# Variants of an antibody Fv against ferrous iron transport protein A

Target, ferrous iron transport protein A from Bacillota: MPLPIAPAGEELTVKKVLLDDKNKRHFENLGITIGSKITVVSQVGGNVILKVREGRLALDRTQAMKILV

Starting Fv, with heavy (HC) and light (LC) chains each numbered sequentially: VH: QVQLVQSGAEVKKPGASVKVSCKAFGYTFDDAYMHWVRQAPGQGLEWVGFIIMGFPFPKYAQKFQGRVTMTRDTSISTAYMELSRLRSDDTAVYYCARLVMGDDGPELSWGQGTMVTVSS VL: DIQMTQSPSSVSASVGDRVTIACQASQYISNYLNWYQQRPGKAPQLLIYKASTLDSGVPSRFSGSGSGTDFTLTINSLQPEDFATYYCQQDLNTIGTFGGGTKLEIK

Modelled complex:
Amino acid sequence: MPLPIAPAGEELTVKKVLLDDKNKRHFENLGITIGSKITVVSQVGGNVILKVREGRLALDRTQAMKILV
Amino acid sequence: QVQLVQSGAEVKKPGASVKVSCKAFGYTFDDAYMHWVRQAPGQGLEWVGFIIMGFPFPKYAQKFQGRVTMTRDTSISTAYMELSRLRSDDTAVYYCARLVMGDDGPELSWGQGTMVTVSS
Amino acid sequence: DIQMTQSPSSVSASVGDRVTIACQASQYISNYLNWYQQRPGKAPQLLIYKASTLDSGVPSRFSGSGSGTDFTLTINSLQPEDFATYYCQQDLNTIGTFGGGTKLEIK
């Protein structure tokens, strides 16, 4: 499912990241690759706050729509 | 530029099913959202659902849950929408719309529409 | 489901007029609202996304405003090619419900 419609509070596994040459390396540097464990902490207007490893990060809706869990 | 070509018009009886195809030309991308939108004669636009071309995840409008199935065959760049247990108020033009979420805004392309007529 | 209410359902106007079309969401959608133009017998065309951003190639006489639940489309100095039906659409969380449409007719 696209990340903006994923349930909050659940540990999710990244199944696919939609192609975007510039953002693909950016997501990898943030720890978002196929098989990564992530948790949605909150959503505000389609902007998504994630827990990745021990850190938190914010994705805008365009970025979040590229992540499939 | 992506061009979307839909299958031809269909005439169906109530209770039958219809399967509309939407073939993309110019790309073989797995990264698109394929939306389906219908419009009854003289009426507004109604979102039916989407499927992700590169990941077989369909999402349907609640109204169509249990009657619609969206599938895709990425080897021929084609999406499908099948609507079952047809009734007269399903008479509409059905559009496919391909959406790619680009960094500089959305990239949206529409099919030409497929008229589905349901008559007794 | 988020419901979208458009008003008016139709409007008659003359070339050169300024027209405003309203759209209201049943719940907060931030700025995730799109506007479409549909000419008779044609597929819809995107005009505006994210409430106020014009799509590529759209004339500057079109503008959008609003956020949250209340949105407007404005057409300044109406041209003959602008006589069409206009739809708003929310696209929060990839669910894309449309307003009922506003038919813009020549007076």
């Amino acid at each position: 499912m696209p990340l903006p419609i994923a349930p909050a509070g659940e540990e999710l596994t990244v199944k696919k990241v939609l192609l975007d040459d510039k953002n693909k390396r950016h997501f990898e540097n943030l720890g978002i690759t196929i098989g990564s464990k992530i948790t949605v902490v909150s959503q505000v207007g389609g902007n998504v706050i994630l827990k990745v490893r021990e850190g938190r990060l914010a994705l805008d809706r365009t970025q979040a729509m590229k992540i499939l869990v | 530029q992506v061009q979307l070509v839909q299958s031809g018009a269909e005439v169906k009886k109530p209770g039958a099913s219809v399967k509309v195809s939407c073939k993309a030309f110019g790309y073989t991308f797995d990264d698109a959202y394929m939306h389906w939108v219908r419009q009854a004669p003289g009426q507004g636009l109604e979102w039916v659902g989407f499927i992700i071309m590169g990941f077989p995840f369909p999402k349907y409008a609640q109204k169509f849950q249990g009657r619609v199935t969206m599938t895709r065959d990425t080897s021929i760049s084609t999406a499908y929408m099948e609507l079952s247990r047809l009734r007269s108020d399903d008479t509409a033009v059905y559009y496919c719309a391909r959406l790619v979420m680009g960094d500089d805004g959305p990239e949206l392309s529409w099919g030409q529409g497929t008229m589905v007529t349901v008559s007794s | 489901d988020i419901q979208m209410t458009q008003s008016p359902s139709s409007v008659s106007a003359s070339v050169g007029d300024r027209v405003t079309i309203a759209c209201q969401a049943s719940q907060y959608i931030s700025n995730y609202l799109n506007w479409y133009q549909q000419r008779p017998g044609k597929a819809p065309q995107l005009l505006i996304y994210k409430a106020s951003t014009l799509d590529s190639g759209v004339p500057s006489r079109f503008s959008g405003s609003g956020s949250g639940t209340d949105f407007t489309l404005t057409i300044n100095s109406l041209q003959p090619e602008d006589f069409a039906t206009y739809y708003c659409q929310q696209d929060l969380n990839t669910i894309g419900t449309f307003g009922g449409g506003t038919k813009l007719e020549i007076k």

All structures and shifts in binding were computational predictions, and none was checked by experiment.

## Round 1: HC Gly102His / LC Leu92Val

HC Gly102, in CDR-H3, grazed target Thr62, while LC Leu92, in CDR-L3, rested on target Gly45. The modelled interface improved over the start, and this variant became the running best.

HC His102 lightly touched target Asp20, Thr62 and Lys66, and LC Val92 covered target Gly45 and Gly46. LC Tyr28 also gained contact with target Val44, and LC Tyr32 with target Gly46 and Asn47. The shorter valine may have let the light chain settle against this glycine loop, though neither change was tested alone.

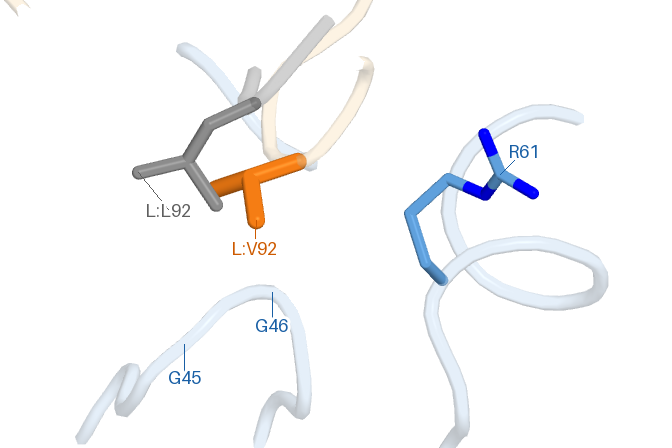
LC Leu92Val with target Gly45, Gly46 and Arg61, showing the old side chain in gray, the new in orange and target residues in blue. Here and below, any dashes link polar atoms that lie close in one sampled model; a bond that most other predictions lack is treated as absent in the text.

## Round 2: HC Phe50Leu / LC Ser30Phe / LC Tyr32His

HC Phe50, in CDR-H2, lay against target Pro2. In CDR-L1, LC Ser30 touched target Gly45, and LC Tyr32 spanned target Gly45, Gly46, Asn47 and Arg61, hydrogen-bonding to Asn47 and the Arg61 backbone.

The variant greatly underperformed the running best in silico and could not be placed reliably on the target. Aromatic rings stack well on proline and exposed backbone, so removing one ring and shrinking another may have been costly.

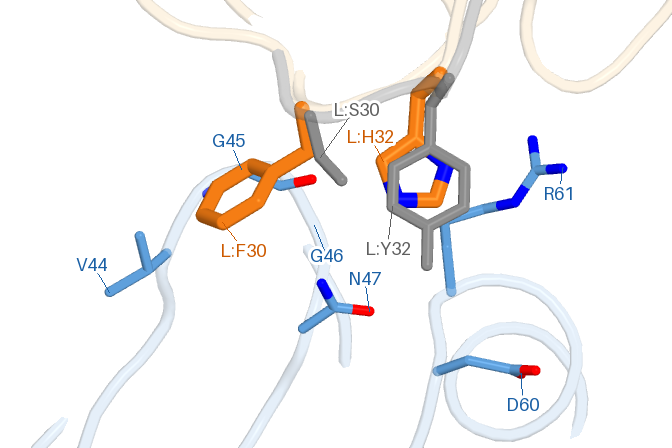
LC Tyr32His/Ser30Phe overlaid on the earlier pose, with target Val44 to Asn47, Asp60 and Arg61.

## Round 3: HC Phe29Arg/Phe50Gln

HC Phe29, in CDR-H1, had no stable target contact, whereas HC Phe50 met target Pro2. The modelled interface deteriorated sharply, leaving no trustworthy contacts to inspect. Glutamine probably suited the proline poorly. Position 29 usually points into the antibody core, so arginine there may also have disturbed the loop.

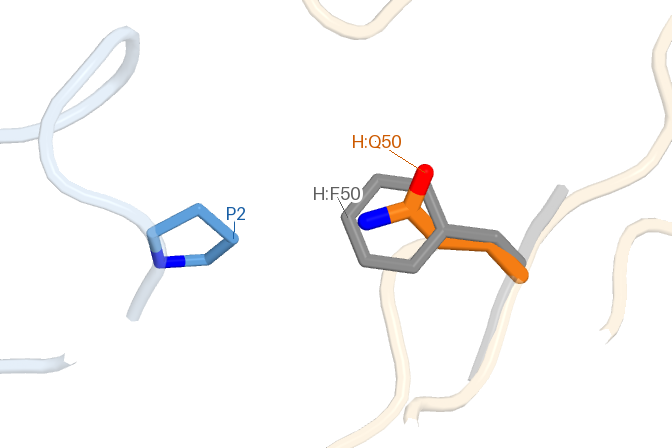
HC Phe50Gln overlaid on the earlier pose, beside target Pro2.

## Round 4: HC Phe50Tyr / LC Lys50Tyr

This round added a hydroxyl to the HC ring facing target Pro2 and replaced a CDR-L2 lysine that brushed target Asp60 and Thr62. In silico, the pair underperformed by a wide margin, with an uncertain binding orientation. There may have been no room for the hydroxyl, but the LC change could equally have been responsible.

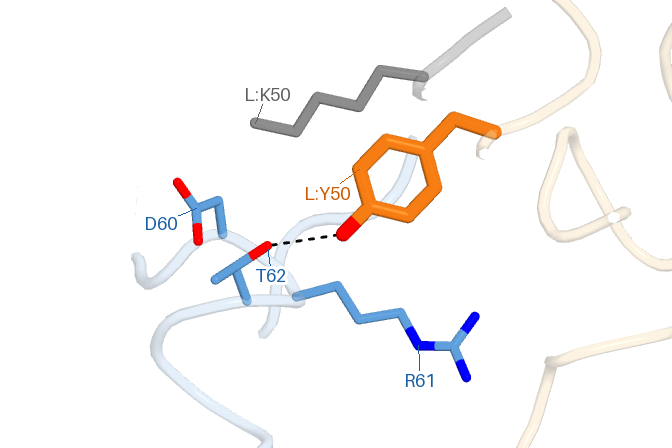
LC Lys50Tyr with target Asp60, Arg61 and Thr62.

## Round 5: HC Asp31Gly/Phe50Leu

HC Asp31, in CDR-H1, skimmed target Lys16, Leu18 and Leu19, and HC Phe50 sat on target Pro2. The modelled interface deteriorated severely and lost its defined arrangement. Glycine may have loosened the loop, but the repeated losses on replacing HC Phe50 suggested that its ring mattered.

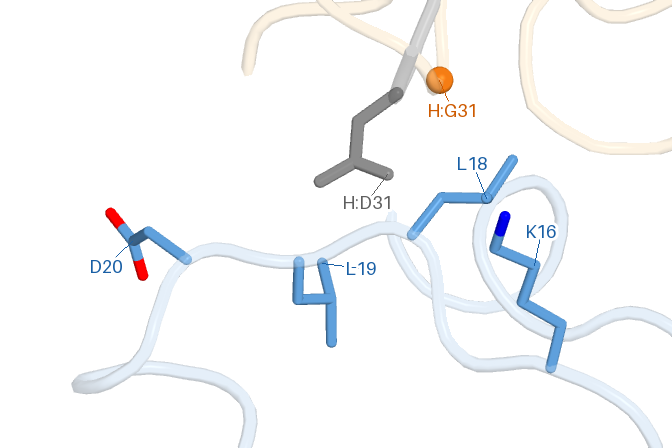
HC Asp31Gly with target Lys16, Leu18, Leu19 and Asp20.

## Round 6: HC Phe29Met/Tyr33Leu/Asp103Gly

In CDR-H1, HC Phe29 made no lasting contact, but HC Tyr33 nestled among target Pro2, Leu18 and Met65 and hydrogen-bonded to the Met65 backbone. HC Asp103, in CDR-H3, formed a salt bridge with target Lys66 near the like-charged target Asp20.

This combination underperformed heavily in silico and gave no dependable complex. Leucine cannot supply the tyrosine's hydrogen bond, nor glycine the salt bridge, so either loss could explain the result.

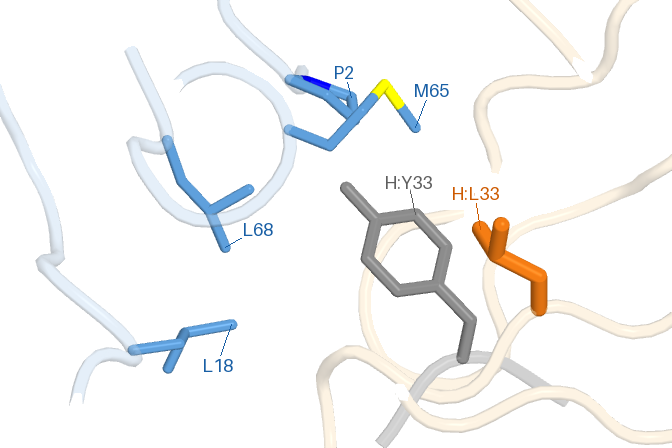
HC Tyr33Leu with target Pro2, Leu18, Met65 and Leu68.

## Round 7: HC Asp31Val / LC Ser30Asn / LC Asn31Lys

HC Asp31 only grazed target Lys16, Leu18 and Leu19. In CDR-L1, LC Ser30 touched target Gly45, and LC Asn31 had no consistent partner. The variant outperformed the running best in silico, and all three changes were carried forward.

HC Val31 packed against target Leu18, and LC Asn30 added a hydrogen bond to the target Gly45 backbone. LC Lys31 found no steady contact, and LC Tyr32 lost its packing against target Asn47. The nonpolar match and the new hydrogen bond plausibly outweighed that loss.

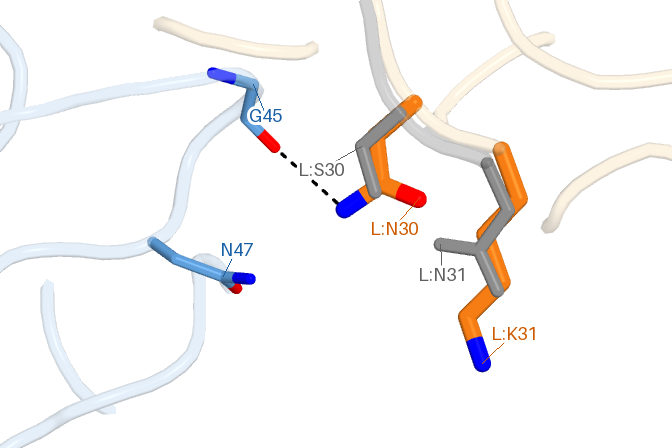
LC Ser30Asn/Asn31Lys with target Gly45 and Asn47.

## Round 8: HC Tyr33Val / HC Phe50Asp / LC Tyr32Asn

HC Tyr33 contacted target Pro2, Leu18 and Met65, HC Phe50 shared that proline, and LC Tyr32 lay on target Gly45 and Arg61. Without these rings, the modelled interface deteriorated drastically and no clear binding mode emerged. Lost packing and a charge beside the proline were likely contributors.

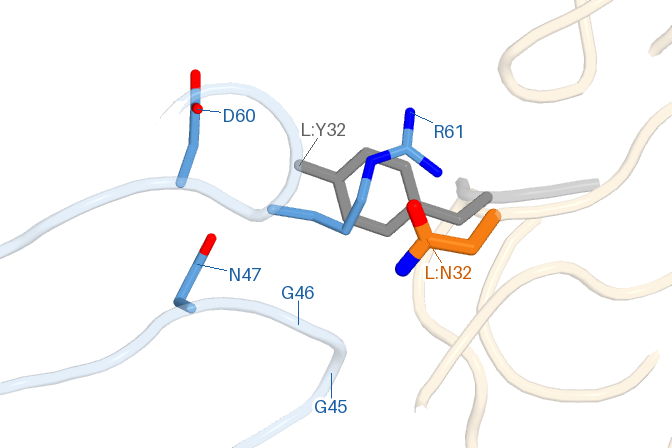
LC Tyr32Asn overlaid on the earlier pose, with target Gly45 to Asn47, Asp60 and Arg61.

## Round 9: HC Met101Leu / HC Pro106Met / LC Val92Ala

In CDR-H3, HC Met101 lay along the target's helical Thr62 and Met65, its backbone hydrogen-bonded to target Lys66, while HC Pro106 made no regular contact. LC Val92 touched target Gly45.

The design strongly underperformed in silico, and its placement was unresolved. Branched leucine may have fitted the helix less well than flexible methionine, although the smaller alanine or the loss of proline's rigidity could also have contributed.

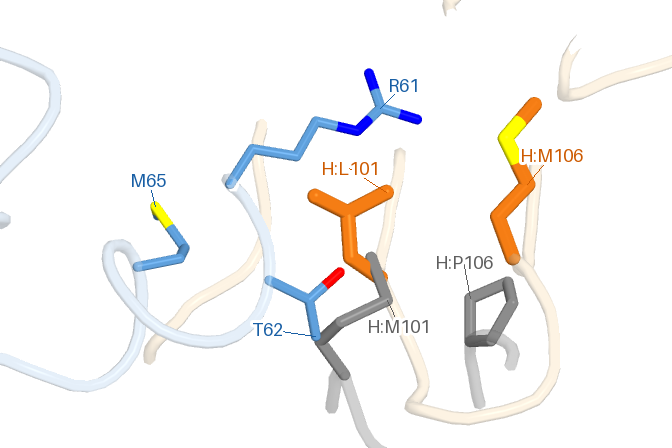
HC Met101Leu/Pro106Met with target Arg61, Thr62 and Met65.

## Round 10: LC Ile29Val

LC Ile29, in CDR-L1, made only glancing contact with target Gly45. The modelled interface was essentially unchanged, and the running best kept isoleucine. Valine had no steady target contact, suggesting that the original touch contributed little.

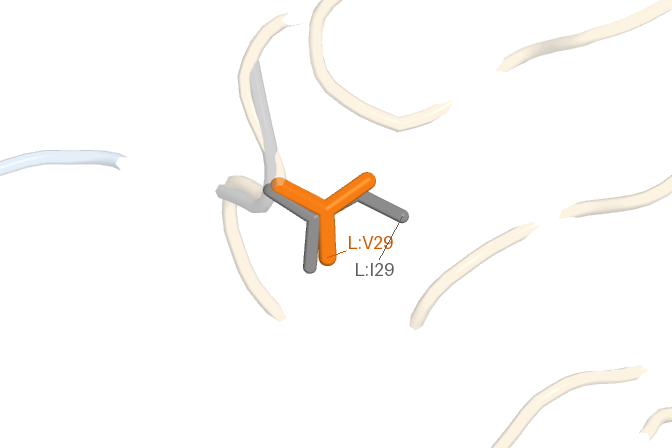
LC Ile29Val, with no target residue near enough to draw.

## Round 11: HC Asp103Glu / LC Asp91Gly / LC Thr94Phe

HC Asp103 paired with target Lys66. In CDR-L3, LC Asp91 held target Arg61 through a salt bridge and a hydrogen bond from its own backbone, and LC Thr94 met target Pro4 and Met65.

The modelled interface deteriorated greatly, with no credible docking. Removing the charge facing target Arg61 was one plausible cause, and crowding by phenylalanine or the longer glutamate was another.

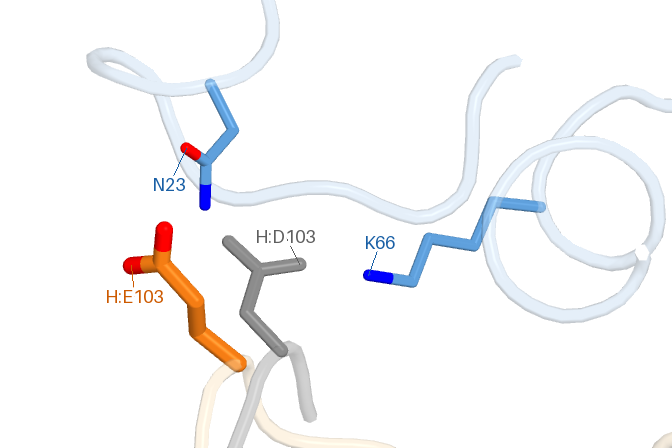
HC Asp103Glu overlaid on the earlier pose, with target Asn23 and Lys66.

## Round 12: LC Gly96Trp

LC Gly96, in CDR-L3, had no persistent contact with the target. The tryptophan variant outperformed the running best in silico and replaced it. The new side chain had no steady target contact either, so contacts did not explain the gain. It may have supported the loop or the pairing of the chains.

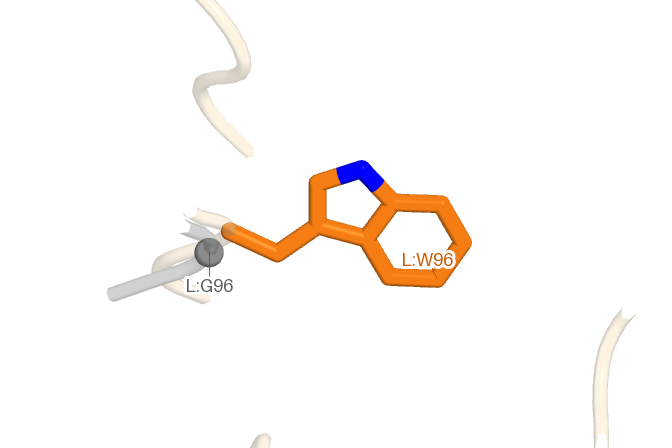
LC Gly96Trp, with no target residue within drawing range.

## Round 13: LC Tyr32Gln/Thr94Tyr

LC Tyr32 rested on target Gly45 and Arg61, and LC Thr94 now touched target Pro2, Pro4 and Met65. In silico, this variant underperformed severely and lacked a reliable orientation. Glutamine offered less flat surface, while tyrosine, like phenylalanine earlier, may have been too bulky at LC position 94.

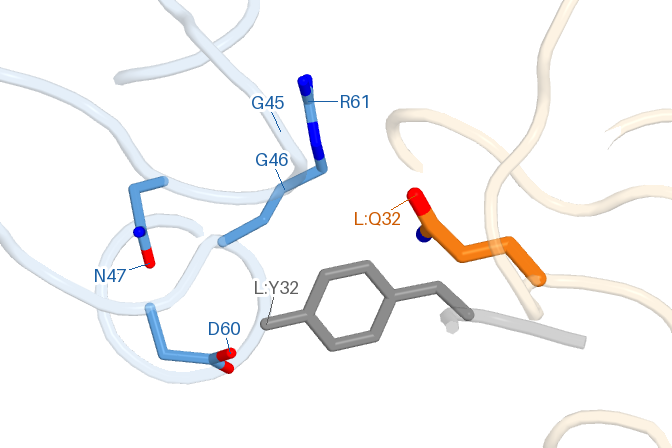
LC Tyr32Gln with target Gly45 to Asn47, Asp60 and Arg61.

## Round 14: HC Tyr33Val

HC Tyr33 bridged target Pro2, Leu18 and Met65 and hydrogen-bonded to the Met65 backbone. With this change alone, the modelled interface deteriorated sharply and the complex became uncertain. That isolated the tyrosine's importance: valine probably could not reach across the nonpolar patch, and it had no hydroxyl to offer.

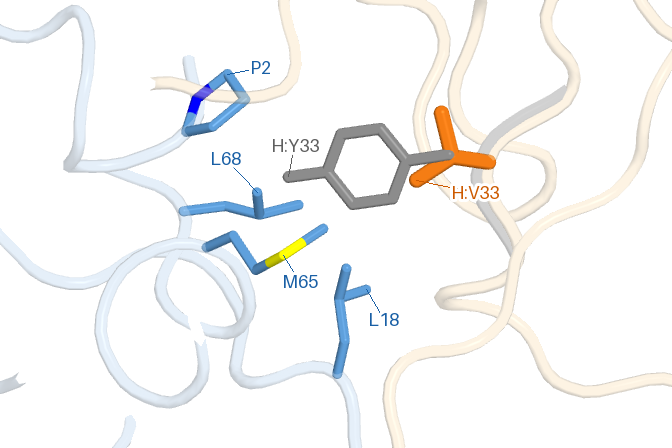
HC Tyr33Val overlaid on the earlier pose, with target Pro2, Leu18, Met65 and Leu68.

## Round 15: HC Val31Leu/Tyr33Met/Met101Trp

HC Val31 touched target Leu18, HC Tyr33 engaged target Pro2, Leu18 and Met65, and HC Met101 covered target Thr62 and Met65. The trio fell far short of the running best, underperforming in silico with no convincing fit. All three replacements were hydrophobic, which suggested that shape and hydrogen bonding mattered too.

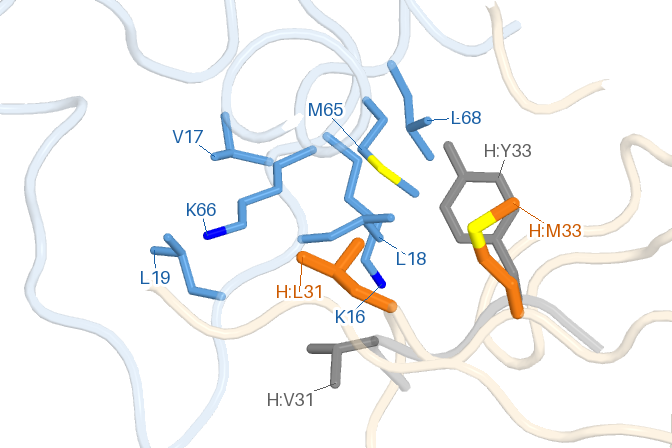
HC Tyr33Met/Val31Leu overlaid on the earlier pose, with target residues including Leu18, Met65 and Leu68.

## Round 16: HC Val100Tyr/Met101His

HC Val100, in CDR-H3, lacked a steady target partner, while HC Met101 leaned on target Thr62 and Met65. A large deterioration of the modelled interface followed, leaving the new contacts unknown. Histidine may have matched the helix poorly, or tyrosine may have reshaped the loop.

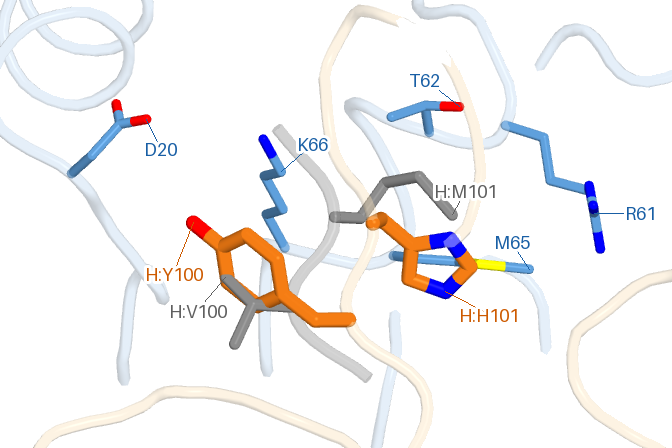
HC Met101His/Val100Tyr with target Asp20, Arg61, Thr62, Met65 and Lys66.

## Round 17: HC Phe57Thr / LC Asp91Gln / LC Asn93Met

HC Phe57, in CDR-H2, covered target Met1, Pro2 and Ile5. In CDR-L3, LC Asp91 paired with target Arg61, and LC Asn93 brushed target Pro4 and Ile5. The variant greatly underperformed in silico, without a settled position on the target. Reduced cover of the target's N-terminus and loss of the salt bridge were both plausible causes.

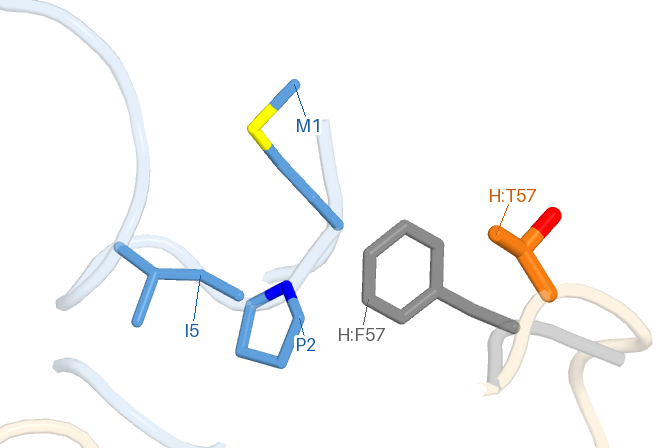
HC Phe57Thr overlaid on the earlier pose, with target Met1, Pro2 and Ile5.

## Round 18: HC Phe55Glu / LC Tyr32Arg

HC Phe55, in CDR-H2, pressed against target Lys15, Lys16 and Leu68, and LC Tyr32 against target Gly45 and Arg61. The modelled interface deteriorated steeply, and its geometry could not be trusted. Lysines offer hydrocarbon stems as well as charge, so glutamate may have sacrificed useful packing. The new arginine may also have repelled target Arg61.

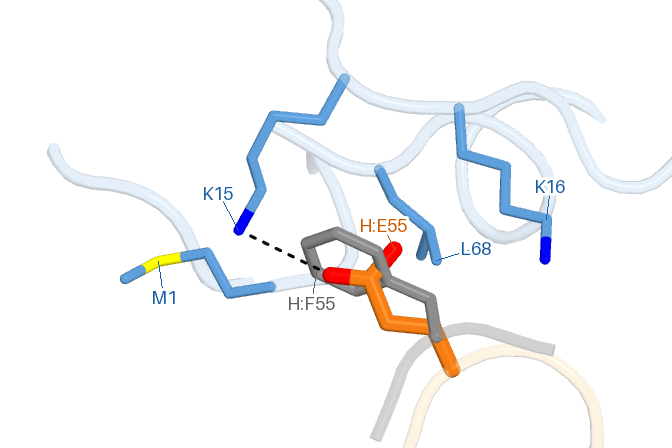
HC Phe55Glu with target Met1, Lys15, Lys16 and Leu68.

## The overall best design

The round 12 variant ranked highest and far outperformed the start in silico. It carried HC Asp31Val/Gly102His and LC Ser30Asn/Asn31Lys/Leu92Val/Gly96Trp, and its interface was predicted with confidence.

Final sequence: VH: QVQLVQSGAEVKKPGASVKVSCKAFGYTFDVAYMHWVRQAPGQGLEWVGFIIMGFPFPKYAQKFQGRVTMTRDTSISTAYMELSRLRSDDTAVYYCARLVMHDDGPELSWGQGTMVTVSS VL: DIQMTQSPSSVSASVGDRVTIACQASQYINKYLNWYQQRPGKAPQLLIYKASTLDSGVPSRFSGSGSGTDFTLTINSLQPEDFATYYCQQDVNTIWTFGGGTKLEIK

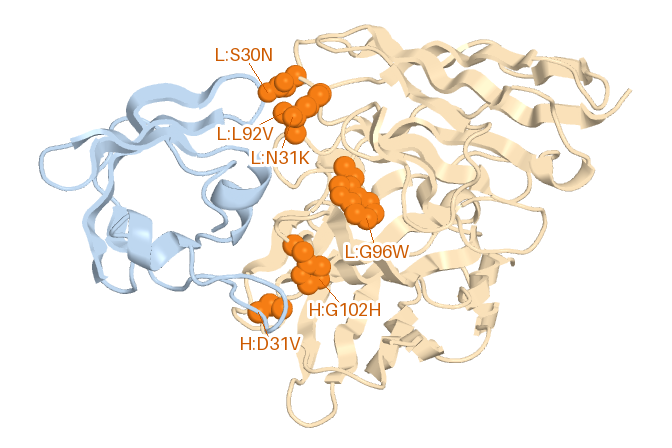
The final complex, with the target in pale blue, the binder in pale orange and side chains differing from the start as orange spheres.

## What this target wants from a binder

The predictions favored aromatic cover of the nonpolar surface around target Pro2, Leu18, Met65 and Leu68. The clearest evidence was for HC Tyr33, with its ring and its hydrogen bond to the target backbone. Support for HC Phe50, Phe55 and Phe57 came only from combined changes.

Along the target helix, they favored flexible HC Met101 and two acidic partners, LC Asp91 for target Arg61 and HC Asp103 for target Lys66. Around target Gly45, the preferred set was aromatic LC Tyr32, hydrogen-bonding LC Asn30 and compact LC Val92, while nonpolar HC Val31 suited target Leu18. None of these was varied alone, whereas LC Trp96 helped by itself, apparently indirectly.

The predictions argued against shrinking the contact rings or replacing them with charges, neutralizing the salt bridges, and putting rings at LC position 94 or HC position 101.